A glutamate flanked by lysines on neighbouring helical turns marks the binding site on this target, a flagellar basal-body/hook protein C-terminal domain-containing protein from Alphaproteobacteria. Beside these charges lies a largely hydrophobic helical surface. The binder is a nanobody of 122 residues. All structures and outcomes described here are computed rather than measured, and real binding may differ.

Target sequence: MKIVTTALSGLMANQQRLETSAQNIVNANSTGNRDTVFQPQRTVLSPAPNGSGVVALTSPVSPASFPAFQPDSPNADEAGLVETPNVSLIGEIVEMKSAEASYKASLRLLETAQDLSEQLLDTGDRDERG

Starting nanobody: EVQLVESGGGVVQPGGSLRLSCAASGFTISSYWMYWYRQAAGIERELIASISDSGIILYVDSVKGRFTISRDNSENTMYLQMNSLRAEDTGLYYCASLNTDLADLANARLYWGQGTLVTVSS

The two are predicted to dock like this:
Amino acid sequence: MKIVTTALSGLMANQQRLETSAQNIVNANSTGNRDTVFQPQRTVLSPAPNGSGVVALTSPVSPASFPAFQPDSPNADEAGLVETPNVSLIGEIVEMKSAEASYKASLRLLETAQDLSEQLLDTGDRDERG
Amino acid sequence: EVQLVESGGGVVQPGGSLRLSCAASGFTISSYWMYWYRQAAGIERELIASISDSGIILYVDSVKGRFTISRDNSENTMYLQMNSLRAEDTGLYYCASLNTDLADLANARLYWGQGTLVTVSS
């Protein structure tokens, strides 16, 4: 059913939002050089091409990192600079709360679709004069 | 004072099982997002599983079907059941917690445990 497909797409897409944010958060305090530093990602939802539901589109955050002065770090360059990922903890918390709310909304939609399917089957099997 | 104490690590053969515990104090674990992650030698920390304050559970693909995250609110403890262990699961396992209360964002911070070592070798 299109309702079930829409609900499942919402679950999958919002799970991707949650995973993306969790990966950003876990790596927020890491360091590297410009080639090795964790690349934060951003996931946005877009309407599905088939017109039913949503898909998750994940792309790199720009800029990926900021320099920080940590001359004693094994990742420091000749100037004593490391790269730190461009992750806002508060921004990720807001994103996670939003994605969780949308995930729960998709669960309720799935539950409603299942109830409607059961009601339609019961109606078809019953004498409507009763 | 917020504290997270991991336990349950050890040496196990491939295919074996371990159960890790993360005992929390200074906060109620059901009110925070809780995470498990691991770090192998010379590698960045890797998220493996999380459980939200409302009970939404996530696993990364490499552990789906083998690991199970859970919590016991009466003991204020989070668990990670690890089955079908592989050599690549070897590492230092940490729990972490994040206060996601939107009314208290100025005090948001990530808390970490000290870690428990898991070694999978024959």

Numbering runs sequentially along each chain and follows no antibody scheme. The glutamate is target E100, which initially accepts hydrogen bonds from S52 and S54 of the binder's CDR2, while binder D53 forms a salt bridge with target K97. In CDR1, W33 lies against target L18, M96 and E100. In CDR3, L98, T100 and L105 gather around target I93. Each variant is made from, and compared with, the best design so far, called the incumbent.

Following L98R, the target is predicted to be bound far worse than by the starting design. The leucine rests on target I25 and I93, whereas the arginine variant cannot be placed reliably. Burying a charge among aliphatic side chains is costly, which probably explains the loss.

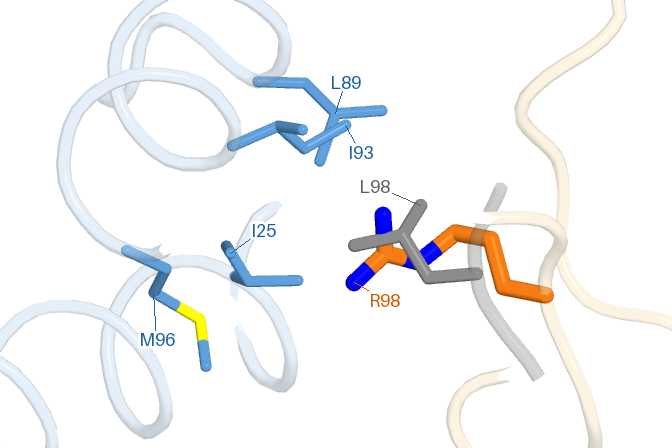
L98R is shown with target I25, L89, I93 and M96, the old side chain in gray, the new one in orange and the target's residues in blue. These views use one predicted model apiece and draw its polar contacts as dashes; the text follows the consensus of the predictions, so the two can differ.

Against the target, L98Y/L105Y/A108Y in CDR3 makes for a far worse predicted binder. Y98 keeps the contacts with target I25 and I93, and Y108 reaches target I90 and I93, where alanine only grazed the surface. Y105, however, loses the leucine's hold on I90 and I93. The rings may be too bulky to share this patch, although their effects cannot be separated. The starting design remains the incumbent.

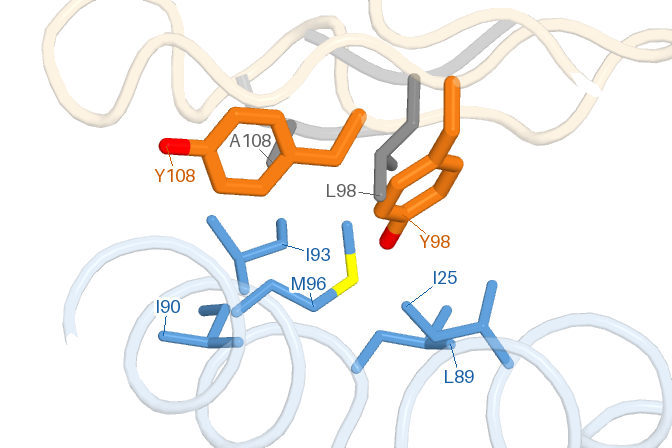
L98Y and A108Y are shown with target I25, L89, I90, I93 and M96.

With W33Y/S52L/L98I included, the binder is expected to outbind the incumbent. Y33 gives up the tryptophan's contact with target L18, but lies along M96, K97 and E100 and adds a hydrogen bond to the glutamate. L52 exchanges the serine's hydrogen bond for packing against target L18 and E100. I98 retains target I25 and I93 and also reaches L89. Elsewhere, binder T100 gains target K97 and binder L102 gains V94, while S54 loses a hydrogen bond to target K104. Positions 33 and 52 appear to trade polar and hydrophobic roles, but no single mutation can be credited. All three are carried forward.

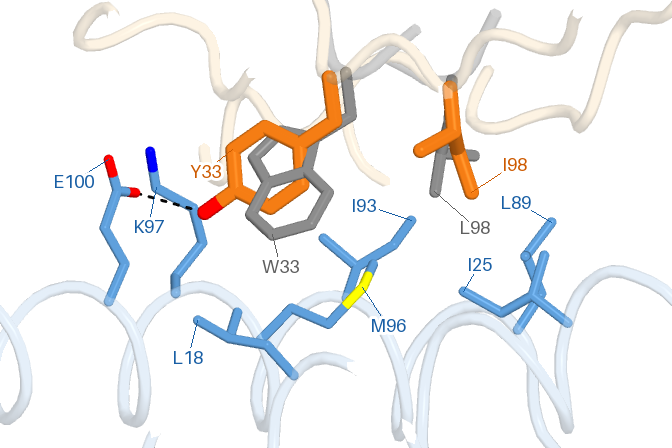
W33Y and L98I are shown among target L18, I25, L89, I93, M96, K97 and E100.

Carrying L52V/I98Q/T100P, the binder is greatly impaired in predicted binding and has no dependable pose. In the incumbent, L52 meets target L18 and E100, I98 meets I25, L89 and I93, and T100 meets I93 and K97. A polar glutamine in that hydrophobic cluster is a plausible cause, though this variant does not isolate it.

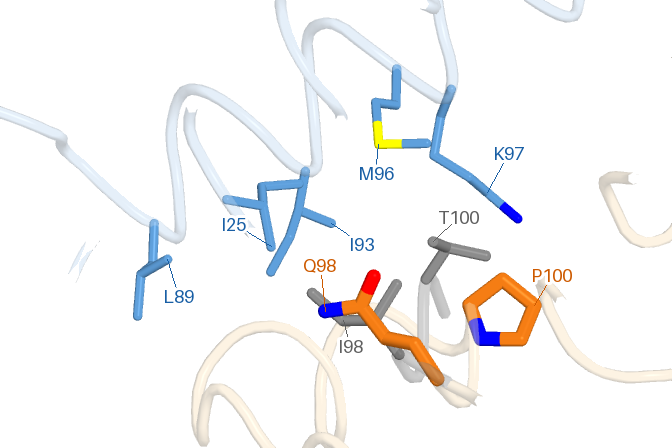
I98Q and T100P are shown beside target I25, L89, I93, M96 and K97.

For I56L in CDR2, the model expects binding to hold. Isoleucine lies against target Y103 and K104, and leucine keeps only Y103. The position seems to tolerate a change in branching when a hydrophobic side chain still meets the aromatic ring. The incumbent keeps I56.

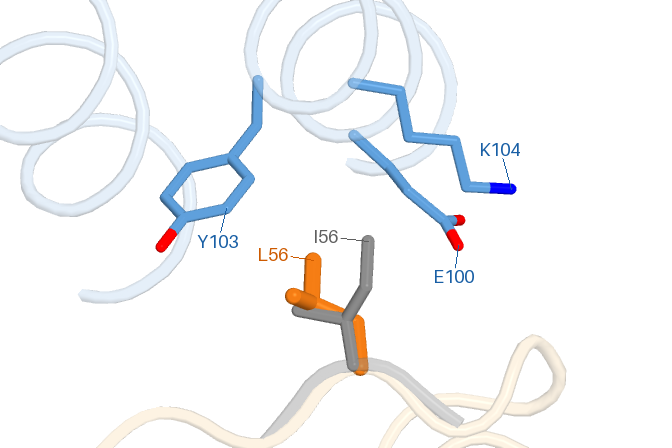
I56L is shown near target E100, Y103 and K104.

For the S54G/L102I/L105Y variant, the modelled interface binds far worse. Glycine removes the serine's hydrogen bond to target E100, and I102 loses the leucine's contacts with target V94 and K97. Y105 keeps target I93 and adds V94, but binder T100 also parts from K97. Either the missing hydroxyl or the disturbed CDR3 packing could be responsible, and none of these mutations is kept.

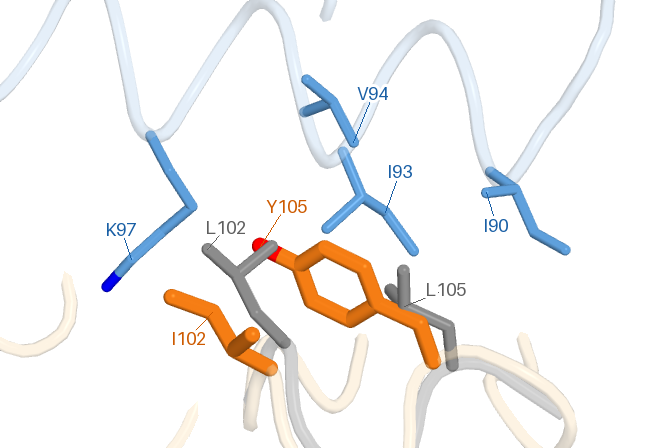
L105Y and L102I are shown with target I90, I93, V94 and K97.

Following S54Q, the target is expected to be bound worse than by the incumbent. Where serine simply bonds to target E100, glutamine makes a backbone hydrogen bond to it, packs against E100 and K104, and bonds to the lysine as well. Binder Y33 gains a hydrogen bond to the backbone of target M96, while L102 loses target V94. These contacts, mostly gains, do not explain the decline.

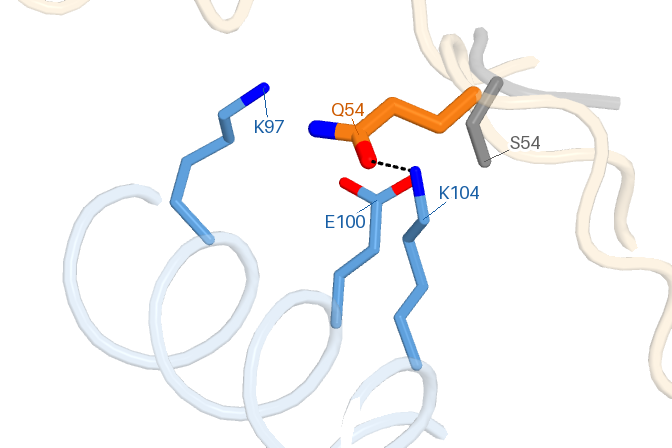
S54Q is shown beside target K97, E100 and K104.

The combination L52D/S54D/T100S makes for a far worse binder in the prediction, and no trustworthy pose emerges. Both L52 and S54 contact target E100 in the incumbent, so the aspartates would crowd negative charge around a glutamate already close to binder D53. Repulsion is a likely cause, perhaps compounded by poorer packing on target L18 and by the smaller side chain at binder position 100.

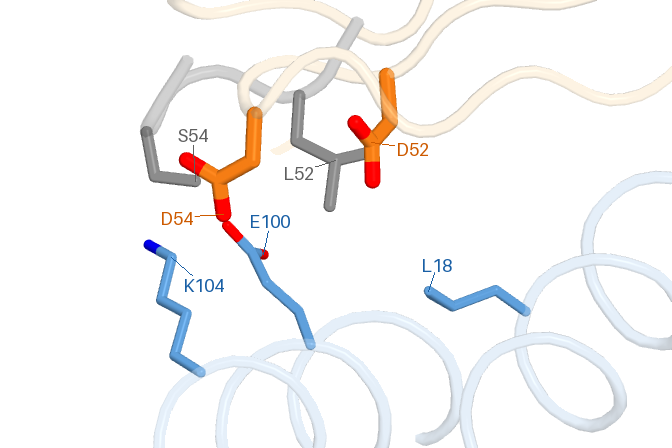
L52D and S54D are shown with target L18, E100 and K104.

As long as S54R is included, the binder is predicted to underperform the incumbent. Arginine might seem a natural partner for target E100, but the serine's hydrogen bond disappears and the new positive charge sits near target K104. Binder L102 also loses target V94. The neighbouring lysine probably makes this a poor place for a cation.

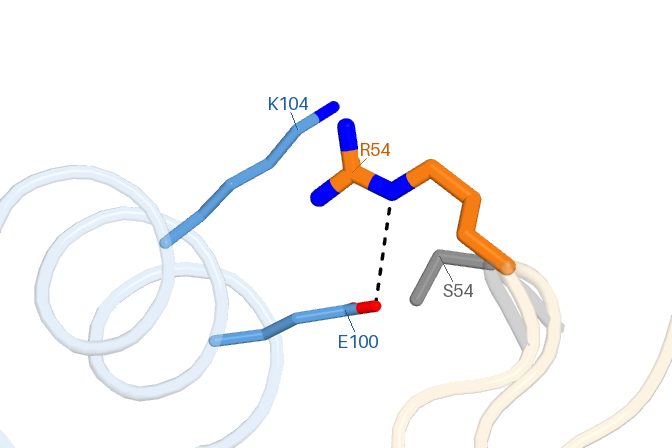
S54R is shown near target E100 and K104.

Carrying S54T, the binder is essentially unchanged in computed binding. Threonine preserves the hydrogen bond to target E100. Set beside the glutamine and arginine variants, this suggests that a small hydroxyl side chain suits the position, with room for an extra methyl group. S54 is retained.

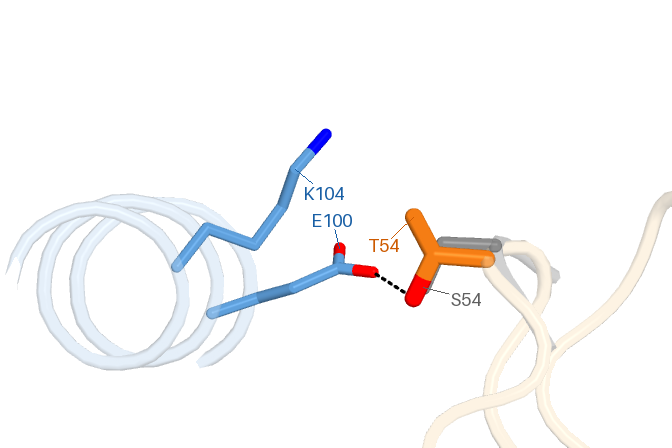
S54T is shown near target E100 and K104.

For T100P alone, the model expects binding to rise. Threonine packs against target I93 and K97, which proline only brushes. Elsewhere, Y35 in CDR1 gains target I25, V26 and M96, while binder Y33 stops packing on K97 and E100 and binder L58 leaves Y103. Proline restricts the backbone and may shape CDR3 so that Y35 settles onto the hydrophobic surface. The earlier loss with L52V/I98Q/T100P therefore probably arose from the other mutations or from the combination. T100P joins the incumbent.

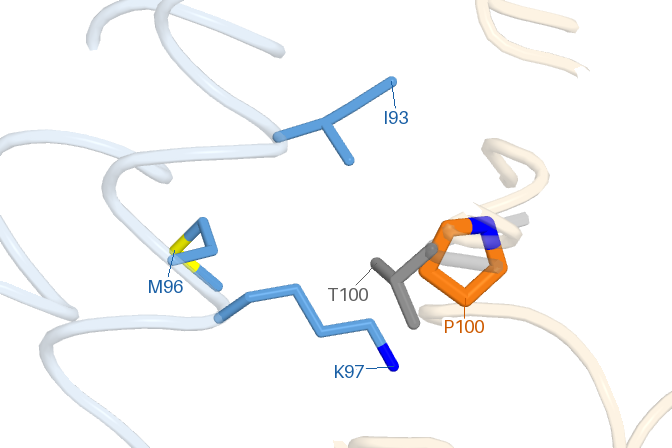
T100P is shown with target I93, M96 and K97.

For the I98Y variant, the interface is predicted to bind far worse. Isoleucine fits against target L89 and I93, whereas tyrosine leaves the arrangement of the complex uncertain. The ring is probably too large to sit comfortably here, a reading consistent with L98Y/L105Y/A108Y, in which it made contact but the design still fared badly.

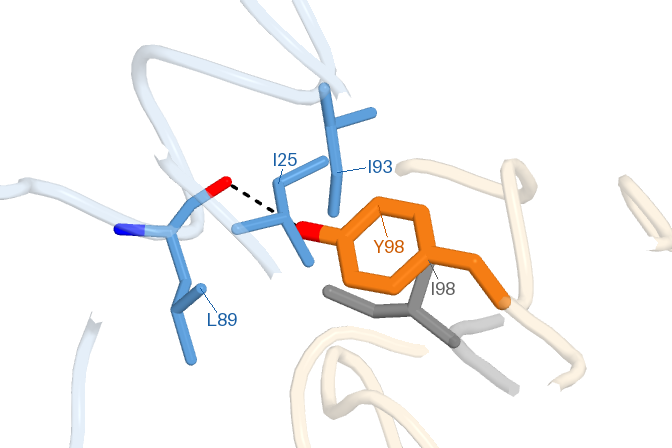
I98Y is shown beside target I25, L89 and I93.

Following Y33S, the target is expected to be bound less well than by the incumbent. Tyrosine rests on target M96 and hydrogen-bonds to E100, while serine makes no lasting contact. Binder L102 regains target V94, which does not compensate. A hydroxyl alone appears insufficient at position 33 without the ring that supplies reach and packing.

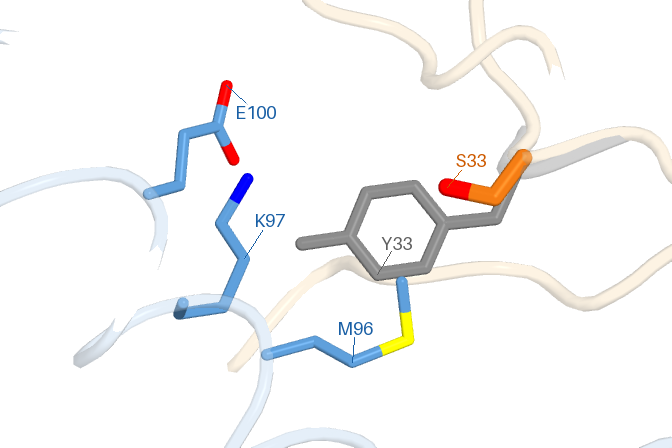
Y33S is shown with target M96, K97 and E100.

Against the target, N99W in CDR3 makes for a worse predicted binder. Asparagine scarcely reaches target I93, and tryptophan finds no stable partner. Binder Y35 loses target I25, V26 and M96, although binder Y33, R45 and L58 gain packing on E100, V26 and Y103, respectively. The effect seems indirect, with the bulky residue shifting how the nanobody sits.

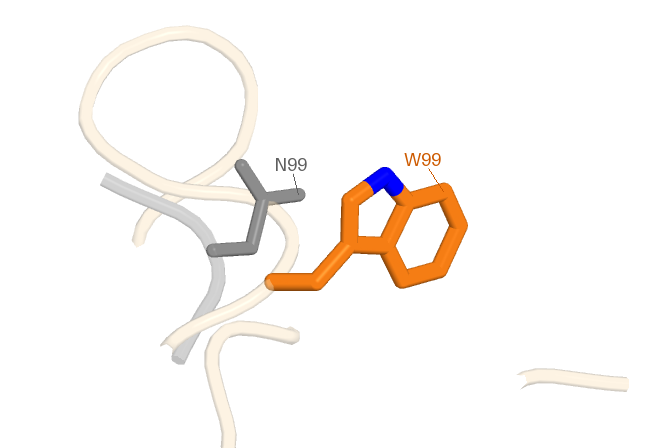
N99W is shown with no target residue close enough to be drawn.

With Y33F/I98L/P100I included, the binder is expected to fall short of the incumbent. F33 packs on target M96 and E100 but cannot make the tyrosine's hydrogen bond. L98 keeps target I93 and trades L89 for M96, and I100 presses on I93 and K97, which proline only skimmed. Despite gains by binder Y37, R45 and L58, Y35 again loses target I25, V26 and M96. That loss and the missing hydroxyl are both plausible causes, but the mutations are not tested separately.

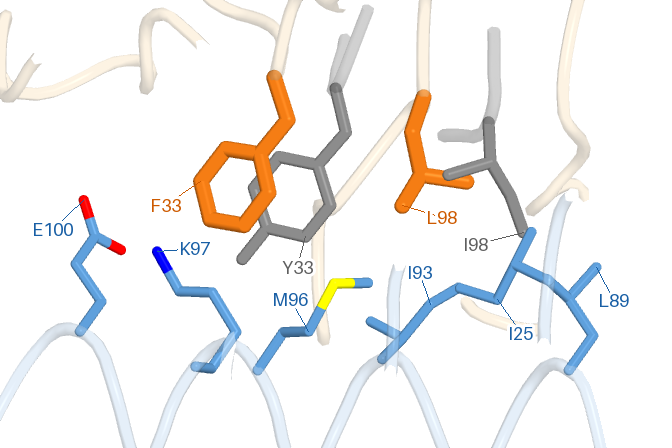
I98L and Y33F are shown among target I25, L89, I93, M96, K97 and E100.

The best design overall is thus W33Y/S52L/L98I/T100P, which has a confidently modelled interface and is predicted to bind far better than the starting nanobody.

Final sequence: EVQLVESGGGVVQPGGSLRLSCAASGFTISSYYMYWYRQAAGIERELIASILDSGIILYVDSVKGRFTISRDNSENTMYLQMNSLRAEDTGLYYCASINPDLADLANARLYWGQGTLVTVSS

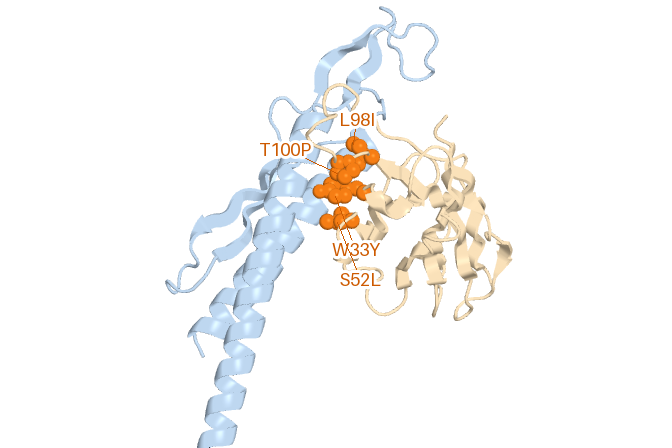
The final complex is shown with the target in pale blue, the binder in pale orange and the side chains that differ from the start as orange spheres.

The predictions favor a binder that covers the target's hydrophobic surface and offers uncharged hydrogen-bond donors to E100. Binder position 98 suits an aliphatic side chain, isoleucine in the best design, against target L89 and I93, supported by leucines at 102, 105 and 110. Proline is favored at binder position 100, apparently because it helps Y35 pack. Around the glutamate, the preferred binder residues are tyrosine at 33, serine or threonine at 54 and isoleucine or leucine at 56, with L52 alongside and D53 paired with target K97. Framework residues Y37, R45 and L47 extend the interface around target V26, although no variant tests them.

The predictions disfavor a charge or a large ring at binder position 98, and probably a polar amide too. They also weigh against a short side chain at 33, long ones at 54, tryptophan at 99 and, tested only in combination, further acidic residues beside target E100. Added contacts do not by themselves improve predicted binding on this target, so each side chain is best judged by how the whole interface settles around it.